Changes to a minibinder directed at CapF

The starting design was a 93-residue helical minibinder that lay across strands and adjoining loops of its target, the capsular polysaccharide assembling protein CapF C-terminal domain-containing protein from Bacteroidales. All structures and binding effects described here were computed rather than measured.

Target sequence: MAQIEKVHVIQRRLITDDRGWFLKVITGTEEGIPSHTGEVYLTMGEPGQAKGGHYHPEAVEWFTIIDGSAVLKLEDMETHERKDIEMSLEKAITVFIPNNVAHVVVNNSDKDFILLAYTDKLYDPKDTIAYEIKC

Starting design: SLSLFAQYFPKYMLLILPLVRKYRKEHEKLKAEGRLGEFDFDAALAEMERQFDEEFAKDAAKIKDPEKKKEMAQVRRIFLLILRIVAYINNPN

This is the structural model for those sequences.
């Protein structure tokens, strides 16, 4: 079987709204993906907008800004301690977000940001709980 | 327990981002000097991939379990995809 016959197209859905967009890159179910890889996605946020506003009882995430800048706001769901982390391509950081830590990414700049996010679980809508971190 | 992908994700992101930033800065420098025609994105990407693979090979050599070796090969493919995504997003052309 020629290698080109193994080529296949996976359709993705770009989800766009008035705040920016969201695109899954790896869903963890693709052929040849190691077991328990999880999910990689991209999201863009326009100036003045916020992305996220939730926490995960089970999943953990790693957030990396790959273009632009933003502030990551965090709140521990047990203690309600808060932490803000400035993120940008120039700082080259990845933030590990444990389960049960609420998070929102706020664009306080005049340019779009692009966030690359990794989560260790396959998507489960029951594991994403909306929560507003009050500023 | 975390997958090999999860275990290496912070390390390889911290490798990828400085690589891309370095070549973005090189492009900016050449532009300011009126030498933008000297910037070769395809060559820059190839060098970024070579540097990633140099570090990856060190980590891969430590893995003896045949199943983990197979998993690590796929980890490499995913991180090379991520590197290309970040590089193209930051391609100023």
């Amino acid at each position: 079987m020629a290698q080109i016959e193994k080529v296949h197209v996976i359709q993705r859905r770009l989800i766009t709204d008035d705040r920016g967009w969201f695109l899954k890159v790896i869903t963890g179910t693709e052929e040849g993906i190691p077991s328990h890889t999880g999910e990689v996605y991209l999201t863009m946020g326009e100036p003045g907008q916020a992305k996220g506003g939730h926490y995960h009882p089970e999943a953990v995430e790693w957030f990396t800004i790959i273009d632009g800048s933003a502030v990551l706001k965090l709140e521990d769901m047990e203690t309600h301690e808060r932490k803000d982390i400035e993120m940008s391509l120039e700082k080259a950081i990845t933030v590990f977000i444990p389960n049960n830590v609420a998070h929102v990414v706020v664009n306080n700049s005049d340019k779009d940001f692009i966030l690359l996010a990794y989560t260790d679980k396959l998507y489960d809508p029951k594991d994403t709980i909306a929560y507003e971190i009050k500023c | 327990s975390l997958s090999l992908f999860a275990q290496y994700f912070p390390k390889y992101m911290l490798l990828i981002l400085p690589l891309v930033r370095k070549y973005r800065k090189e492009h900016e420098k050449l532009k300011a000097e009126g030498r933008l025609g000297e910037f070769d994105f395809d060559a820059a990407l190839a060098e970024m991939e070579r540097q990633f693979d140099e570090e990856f090979a060190k980590d891969a050599a430590k893995i003896k379990d045949p199943e983990k070796k197979k998993e690590m090969a796929q980890v490499r493919r995913i991180f090379l995809l991520i590197l290309r995504i970040v590089a193209y997003i930051n391609n100023p052309n």

The binder's N-terminus and first helix set Leu2, Phe5, Ala6 and Phe9 against a patch around target Trp62 and Tyr118, while binder Arg24 formed a salt bridge with target Asp67. From the third helix, Ile78, Ile82, Ile85, Val86 and Ile89 met target Ile33, Leu116, Val25, Ile66 and Ile114, respectively. Each mutant was compared with the working design, the best one up to that point.

(1) The R24K, I78F, L81I mutant ranked level with the starting design and was not kept. Lys24 preserved the salt bridge to target Asp67, and position 81 remained marginal. Phe78 exchanged target Ile33 for Ile26, Thr37, Val40 and Tyr118, but binder Phe5 lost the latter two, suggesting that the ring mainly redistributed the packing.

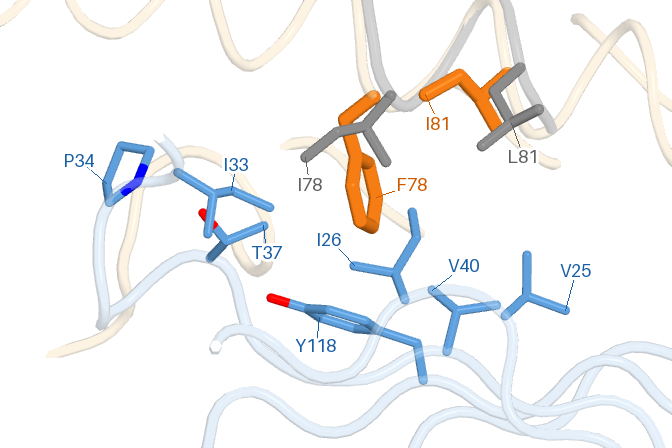
Binder changes I78F and L81I near target Ile26, Ile33, Val40 and Tyr118, with old side chains gray, new ones orange and target residues blue. Only one of the repeated predictions is pictured each time, with dashes for its possible hydrogen bonds; the text counts only contacts that most of the models share.

(2) S3Q, E71Y and I78V together were strongly disfavored by the calculation. Ser3 had hydrogen-bonded to the backbone of target His36, while Glu71 and Ile78 had touched Pro34 and Ile33 in the same target loop. The mutant could not be placed reliably, leaving the responsible change unidentified.

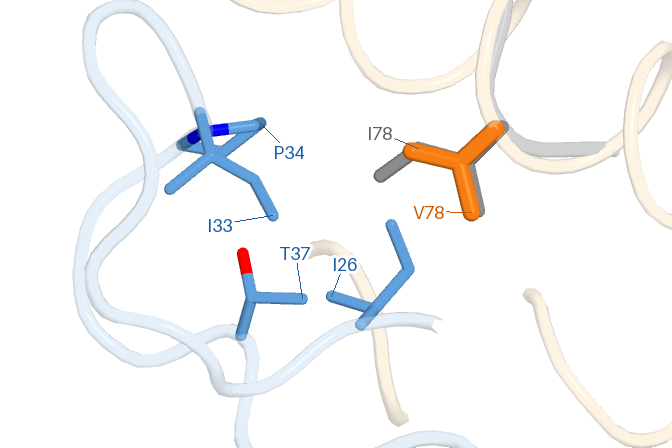
Binder change I78V with target Ile26, Ile33, Pro34 and Thr37.

(3) Combining S3T with L17W gave a much poorer predicted binder, with no dependable pose. Leu17 had rested against target Thr64 and Ala92, where tryptophan may have been too bulky, although disturbance of the Ser3 hydrogen bond could also have contributed.

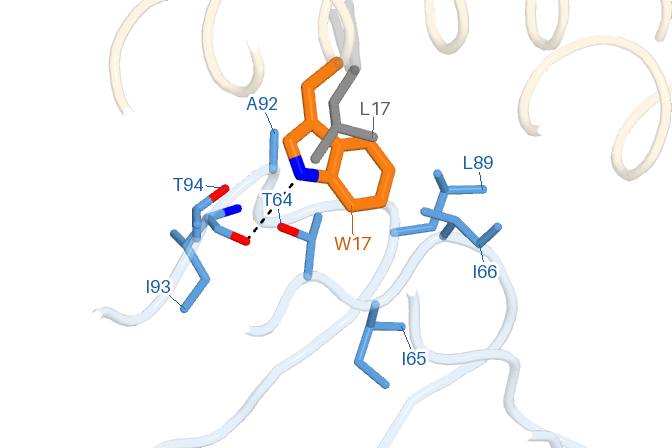
Binder change L17W with target Thr64, Leu89 and Ala92.

(4) The F5M, A6M, I89L mutant ranked worse, and its placement was uncertain. Phe5 and Ala6 had both adjoined target Tyr118, and Ile89 had met target Ile114. Because every replacement was nonpolar, side-chain shape or size probably mattered at one or more of these sites.

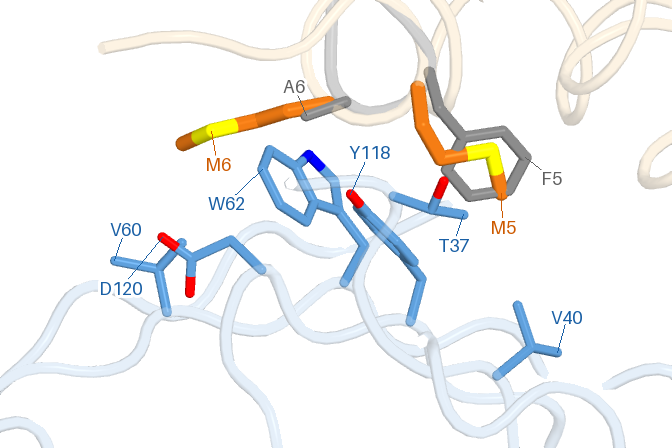
Binder changes F5M and A6M with target Thr37, Val40, Trp62 and Tyr118.

(5) With R24V and I82Q, the design was expected to be a far weaker binder. No reliable complex emerged, but valine could not replace the salt bridge to target Asp67, and glutamine put a polar amide where Ile82 had met target Leu116. Either change could have been costly.

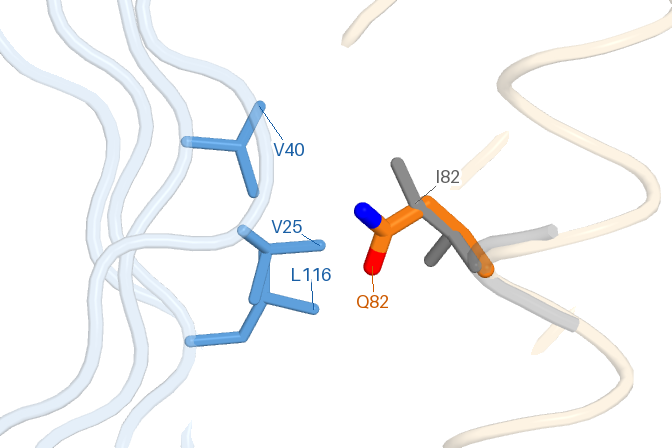
Binder change I82Q, laid onto the earlier pose, with target Val25, Val40 and Leu116.

(6) Y23K and Y88A left the ranking essentially unchanged and were not adopted. Neither position engaged the target consistently before or after, and the lost contact between binder Pro18 and target Ala92 had no evident cost.

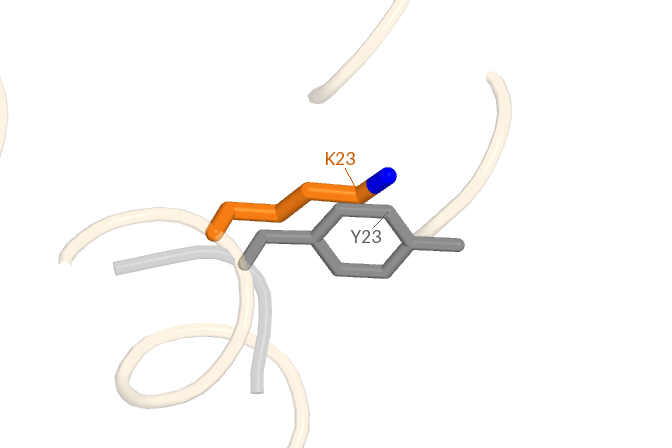
Binder change Y23K, with no target residue close enough to draw.

(7) V75N was favored by the calculation and entered the working design. Neither valine nor asparagine at this third-helix position made sustained contact with the target. Binder Leu17, on the first helix, gained contact with target Leu89, which might reflect an indirect adjustment, but the local contacts did not explain the improvement.

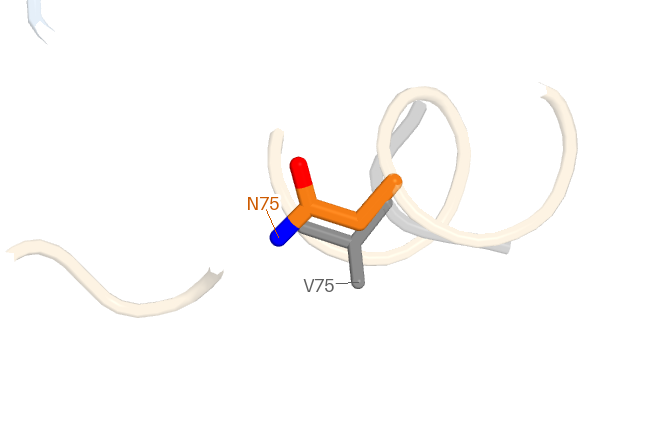
Binder change V75N, with no target residue close enough to draw.

(8) L14Q, R21L and I78Q produced a far better predicted binder, and all were carried forward. Leu21 gave up the arginine's hydrogen bond to the backbone of target Glu90 but lay against both Glu90 and Leu89, plausibly a good nonpolar match. Leu14 had only grazed the target, and Gln14 made no lasting contact. Gln78 kept target Ile33 and added Ile26, while binder Ile82 lost target Leu116. The individual contributions were not separated.

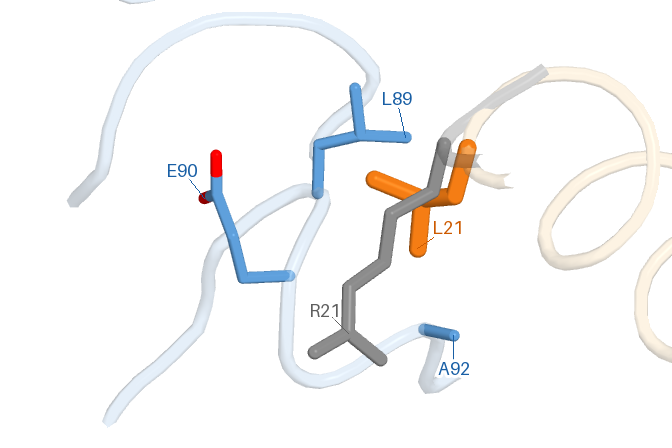
Binder change R21L with target Leu89, Glu90 and Ala92.

(9) I89E ranked far worse than the new working design. Ile89 had sat against target Ile114, whereas glutamate met target Lys24 and the binder shifted. A charged group was probably ill suited to the original nonpolar site, where it would have had to shed water.

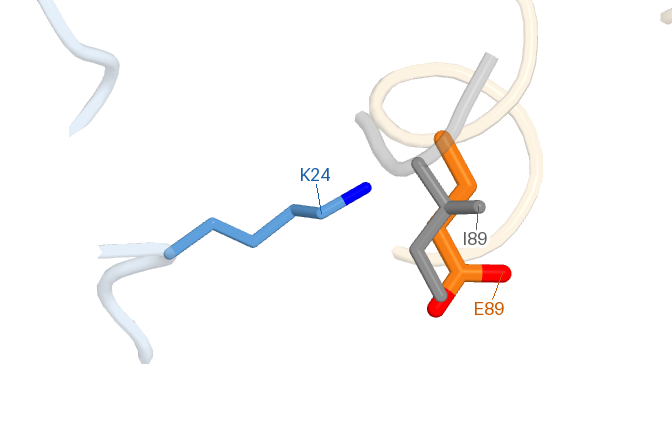
Binder change I89E near target Lys24, with the old binder laid onto the new pose.

(10) Y23K alone was neither favored nor disfavored, so tyrosine stayed. As in mutant 6, neither side chain at this first-helix position held a contact with the target.

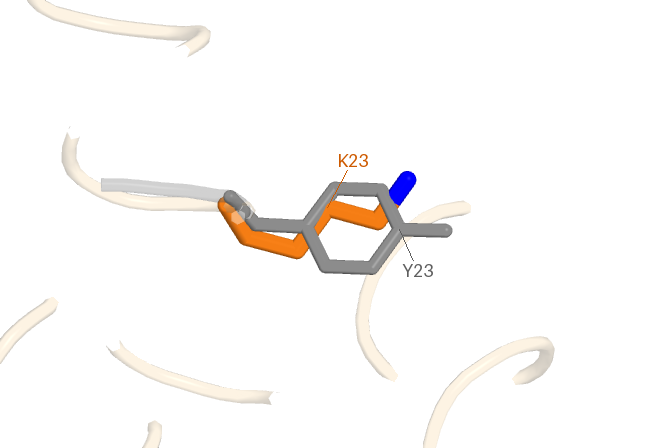
Binder change Y23K, without target residues in drawing range.

(11) The E67A mutant was a comparable predicted binder and was set aside. Both residues at this third-helix site lacked persistent target contacts, consistent with the charge being dispensable to the interface.

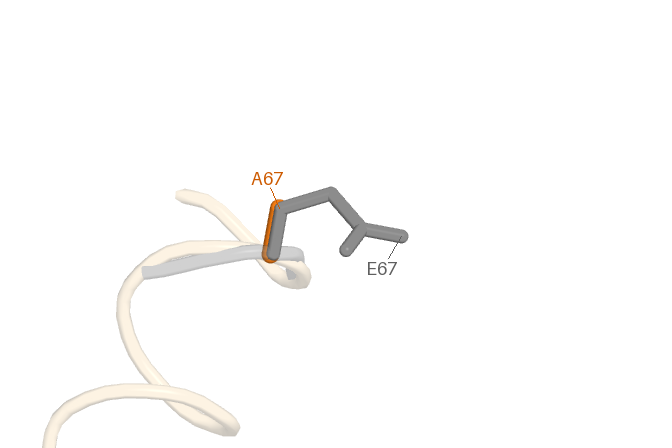
Binder change E67A, without target residues in drawing range.

(12) R77N with Q78I ranked better, and this mutant became the working design. Asn77 dropped the arginine's faint contact with target Glu31. The restored Ile78 touched target Ile26 and Ile33, as glutamine had, while binder Gln74 and Ile82 regained target Gly32 and Leu116, respectively. A hydrocarbon side chain may have suited those target isoleucines better, although R77N could also have supplied the benefit.

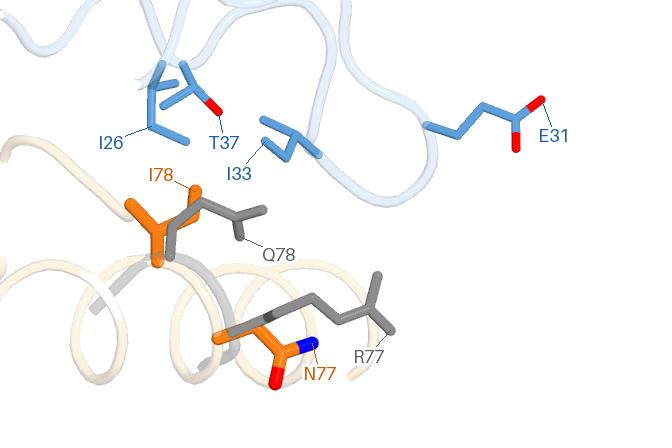
Binder changes Q78I and R77N with target Ile26, Glu31 and Ile33.

(13) The calculation strongly disfavored F9H and yielded no trustworthy pose. Phe9 had nestled among target Trp62, Thr94, Leu116 and Tyr118. The smaller, more polar histidine ring probably matched this largely hydrophobic strand surface poorly, and here the effect belonged to a single change.

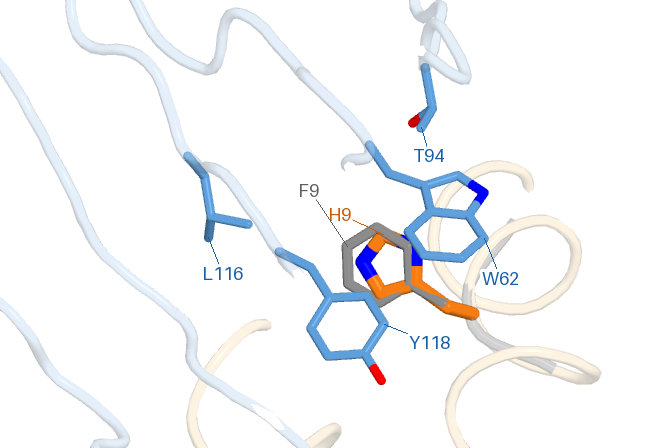
Binder change F9H, laid onto the earlier pose, with target Trp62, Thr94, Leu116 and Tyr118.

(14) The F9Y, E71H mutant was expected to be a weaker binder. Tyr9 retained target Trp62 and Tyr118 but lost Thr94 and Leu116, perhaps because the hydroxyl displaced the ring. His71 stayed against target Pro34 without the glutamate's hydrogen bond to target His36. Binder Ile78 and Ile82 also lost contacts, though Met13 and Leu81 gained others.

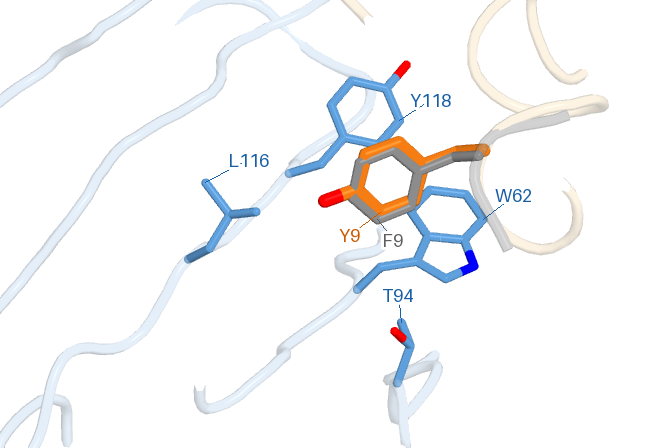
Binder change F9Y with target Trp62, Thr94, Leu116 and Tyr118.

(15) D42K and I78N together ranked far worse. Position 42, on the second helix, had no regular target partner in either form. Asn78 kept target Ile26 but lost Ile33, and binder Phe9 and Ile82 parted from target Thr94 and Leu116, respectively. Since glutamine had been accommodated at position 78, asparagine's shorter reach may have mattered more than polarity alone; an effect of the charge reversal was not excluded.

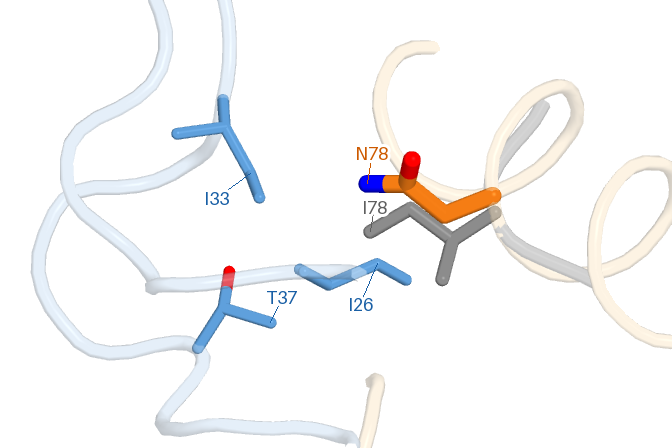
Binder change I78N with target Ile26, Ile33 and Thr37.

(16) S3N, F5Y and F9Y made a poorer predicted binder. Where serine had made only slight contact, Asn3 hydrogen-bonded to target Tyr118 and the backbone of His36 and Thr37, and Tyr5 kept the partners of Phe5. However, Tyr9 again lost target Thr94 and Leu116, and binder Ile78 and Ile82 lost the same contacts as in mutant 14. The repetition pointed to F9Y without isolating it.

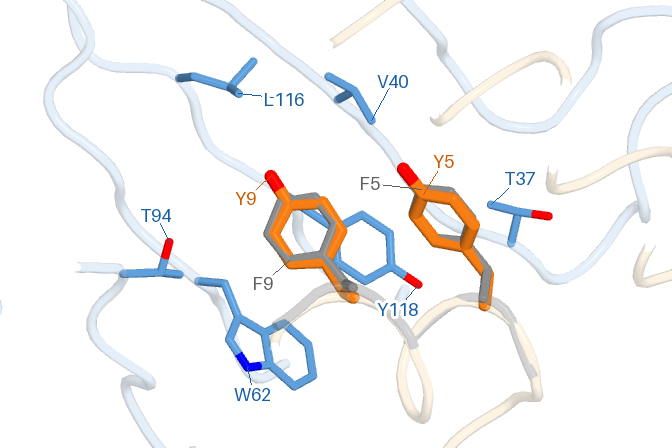
Binder changes F9Y and F5Y with target Thr37, Trp62, Leu116 and Tyr118.

(17) A6L, F9V and L81A were heavily disfavored as a set, and the binding mode was unresolved. Valine removed the ring at position 9, leucine added bulk where Ala6 had fitted against target Trp62 and Tyr118, and alanine shortened the side chain that had reached target Ile26. Any of these could have spoiled the fit.

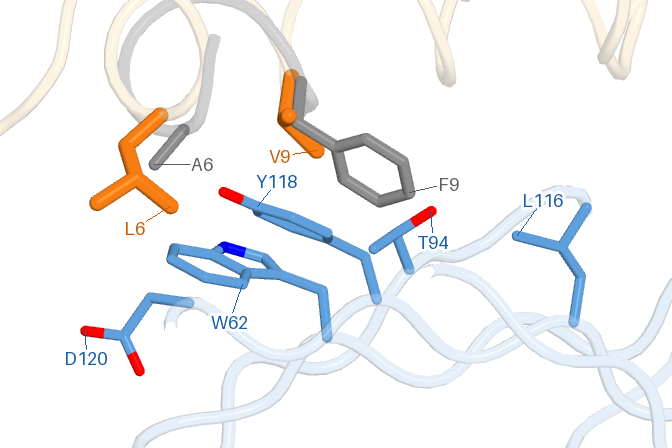
Binder changes F9V and A6L, laid onto the earlier pose, with target Trp62, Leu116 and Tyr118.

(18) L2E with V86A was expected to give a much weaker binder. Glu2 abandoned the leucine's contact with target Trp62, and Ala86 scarcely reached target Ile66, which valine had covered. Binder Ile78 also lost target Ile26. Reduced nonpolar packing at these sites was a likely cause, despite new contacts from binder Phe5 and Leu81.

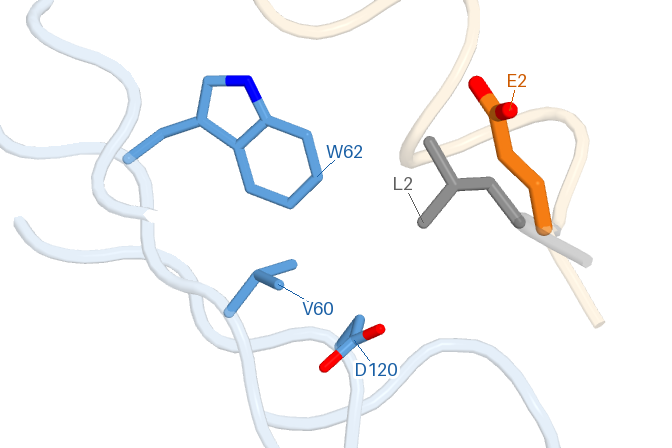
Binder change L2E with target Val60, Trp62 and Asp120.

(19) The F5L, I78L mutant ranked worse. Leu5 retained target Thr37 and Tyr118 and added His36, while Leu78 left target Ile26 and Ile33 for Val40. The third helix gained contacts with target His36, but binder Glu71 lost its hydrogen bond to that residue and binder Ala6 lost target Tyr118. These conservative changes apparently rearranged the packing unfavorably.

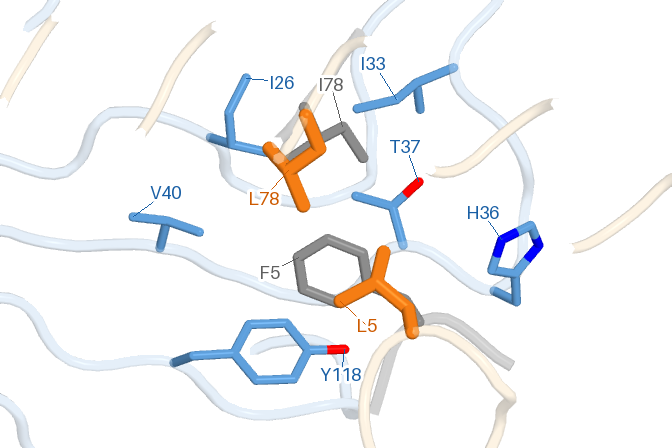
Binder changes F5L and I78L with target Ile26, Ile33, His36, Val40 and Tyr118.

Mutant 12 was the best design overall, ranking far better than the start with a confidently predicted interface. It carried L14Q, R21L, V75N and R77N, with position 78 returned to isoleucine.

Final design: SLSLFAQYFPKYMQLILPLVLKYRKEHEKLKAEGRLGEFDFDAALAEMERQFDEEFAKDAAKIKDPEKKKEMAQNRNIFLLILRIVAYINNPN

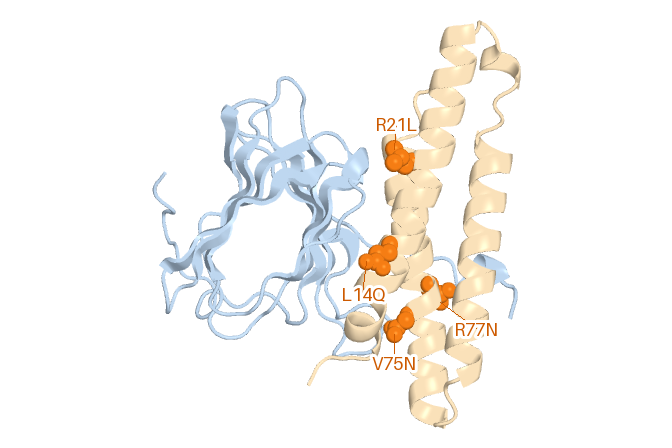
The final complex, with the target pale blue, the binder pale orange and side chains that differ from the start as orange spheres.

Overall, the predictions favored a closely fitted nonpolar face on the binder's first and third helices. Single changes gave the clearest support for phenylalanine at position 9, among target Trp62, Thr94, Leu116 and Tyr118, and for a nonpolar residue such as isoleucine at position 89, beside target Ile114. Combined changes suggested keeping Leu2, an aromatic residue at 5 and a small one at 6 around the target's aromatic patch, along with aliphatic Leu17, Leu21, Ile82 and Val86. Position 78 appeared best served by isoleucine reaching both target Ile26 and Ile33.

The favored design also held a positive charge at position 24, facing target Asp67 and Glu90, and hydrogen bonds from binder Glu71 and Asn90 to target His36 and the Ile66 backbone. Asn75 was preferred to valine despite having no steady target contact. The predictions argued against histidine at binder position 9 and glutamate at 89 and, less directly, against tyrosine or valine at 9, asparagine at 78, added bulk at 6 or 17, and polar or shortened replacements in the remaining hydrophobic face.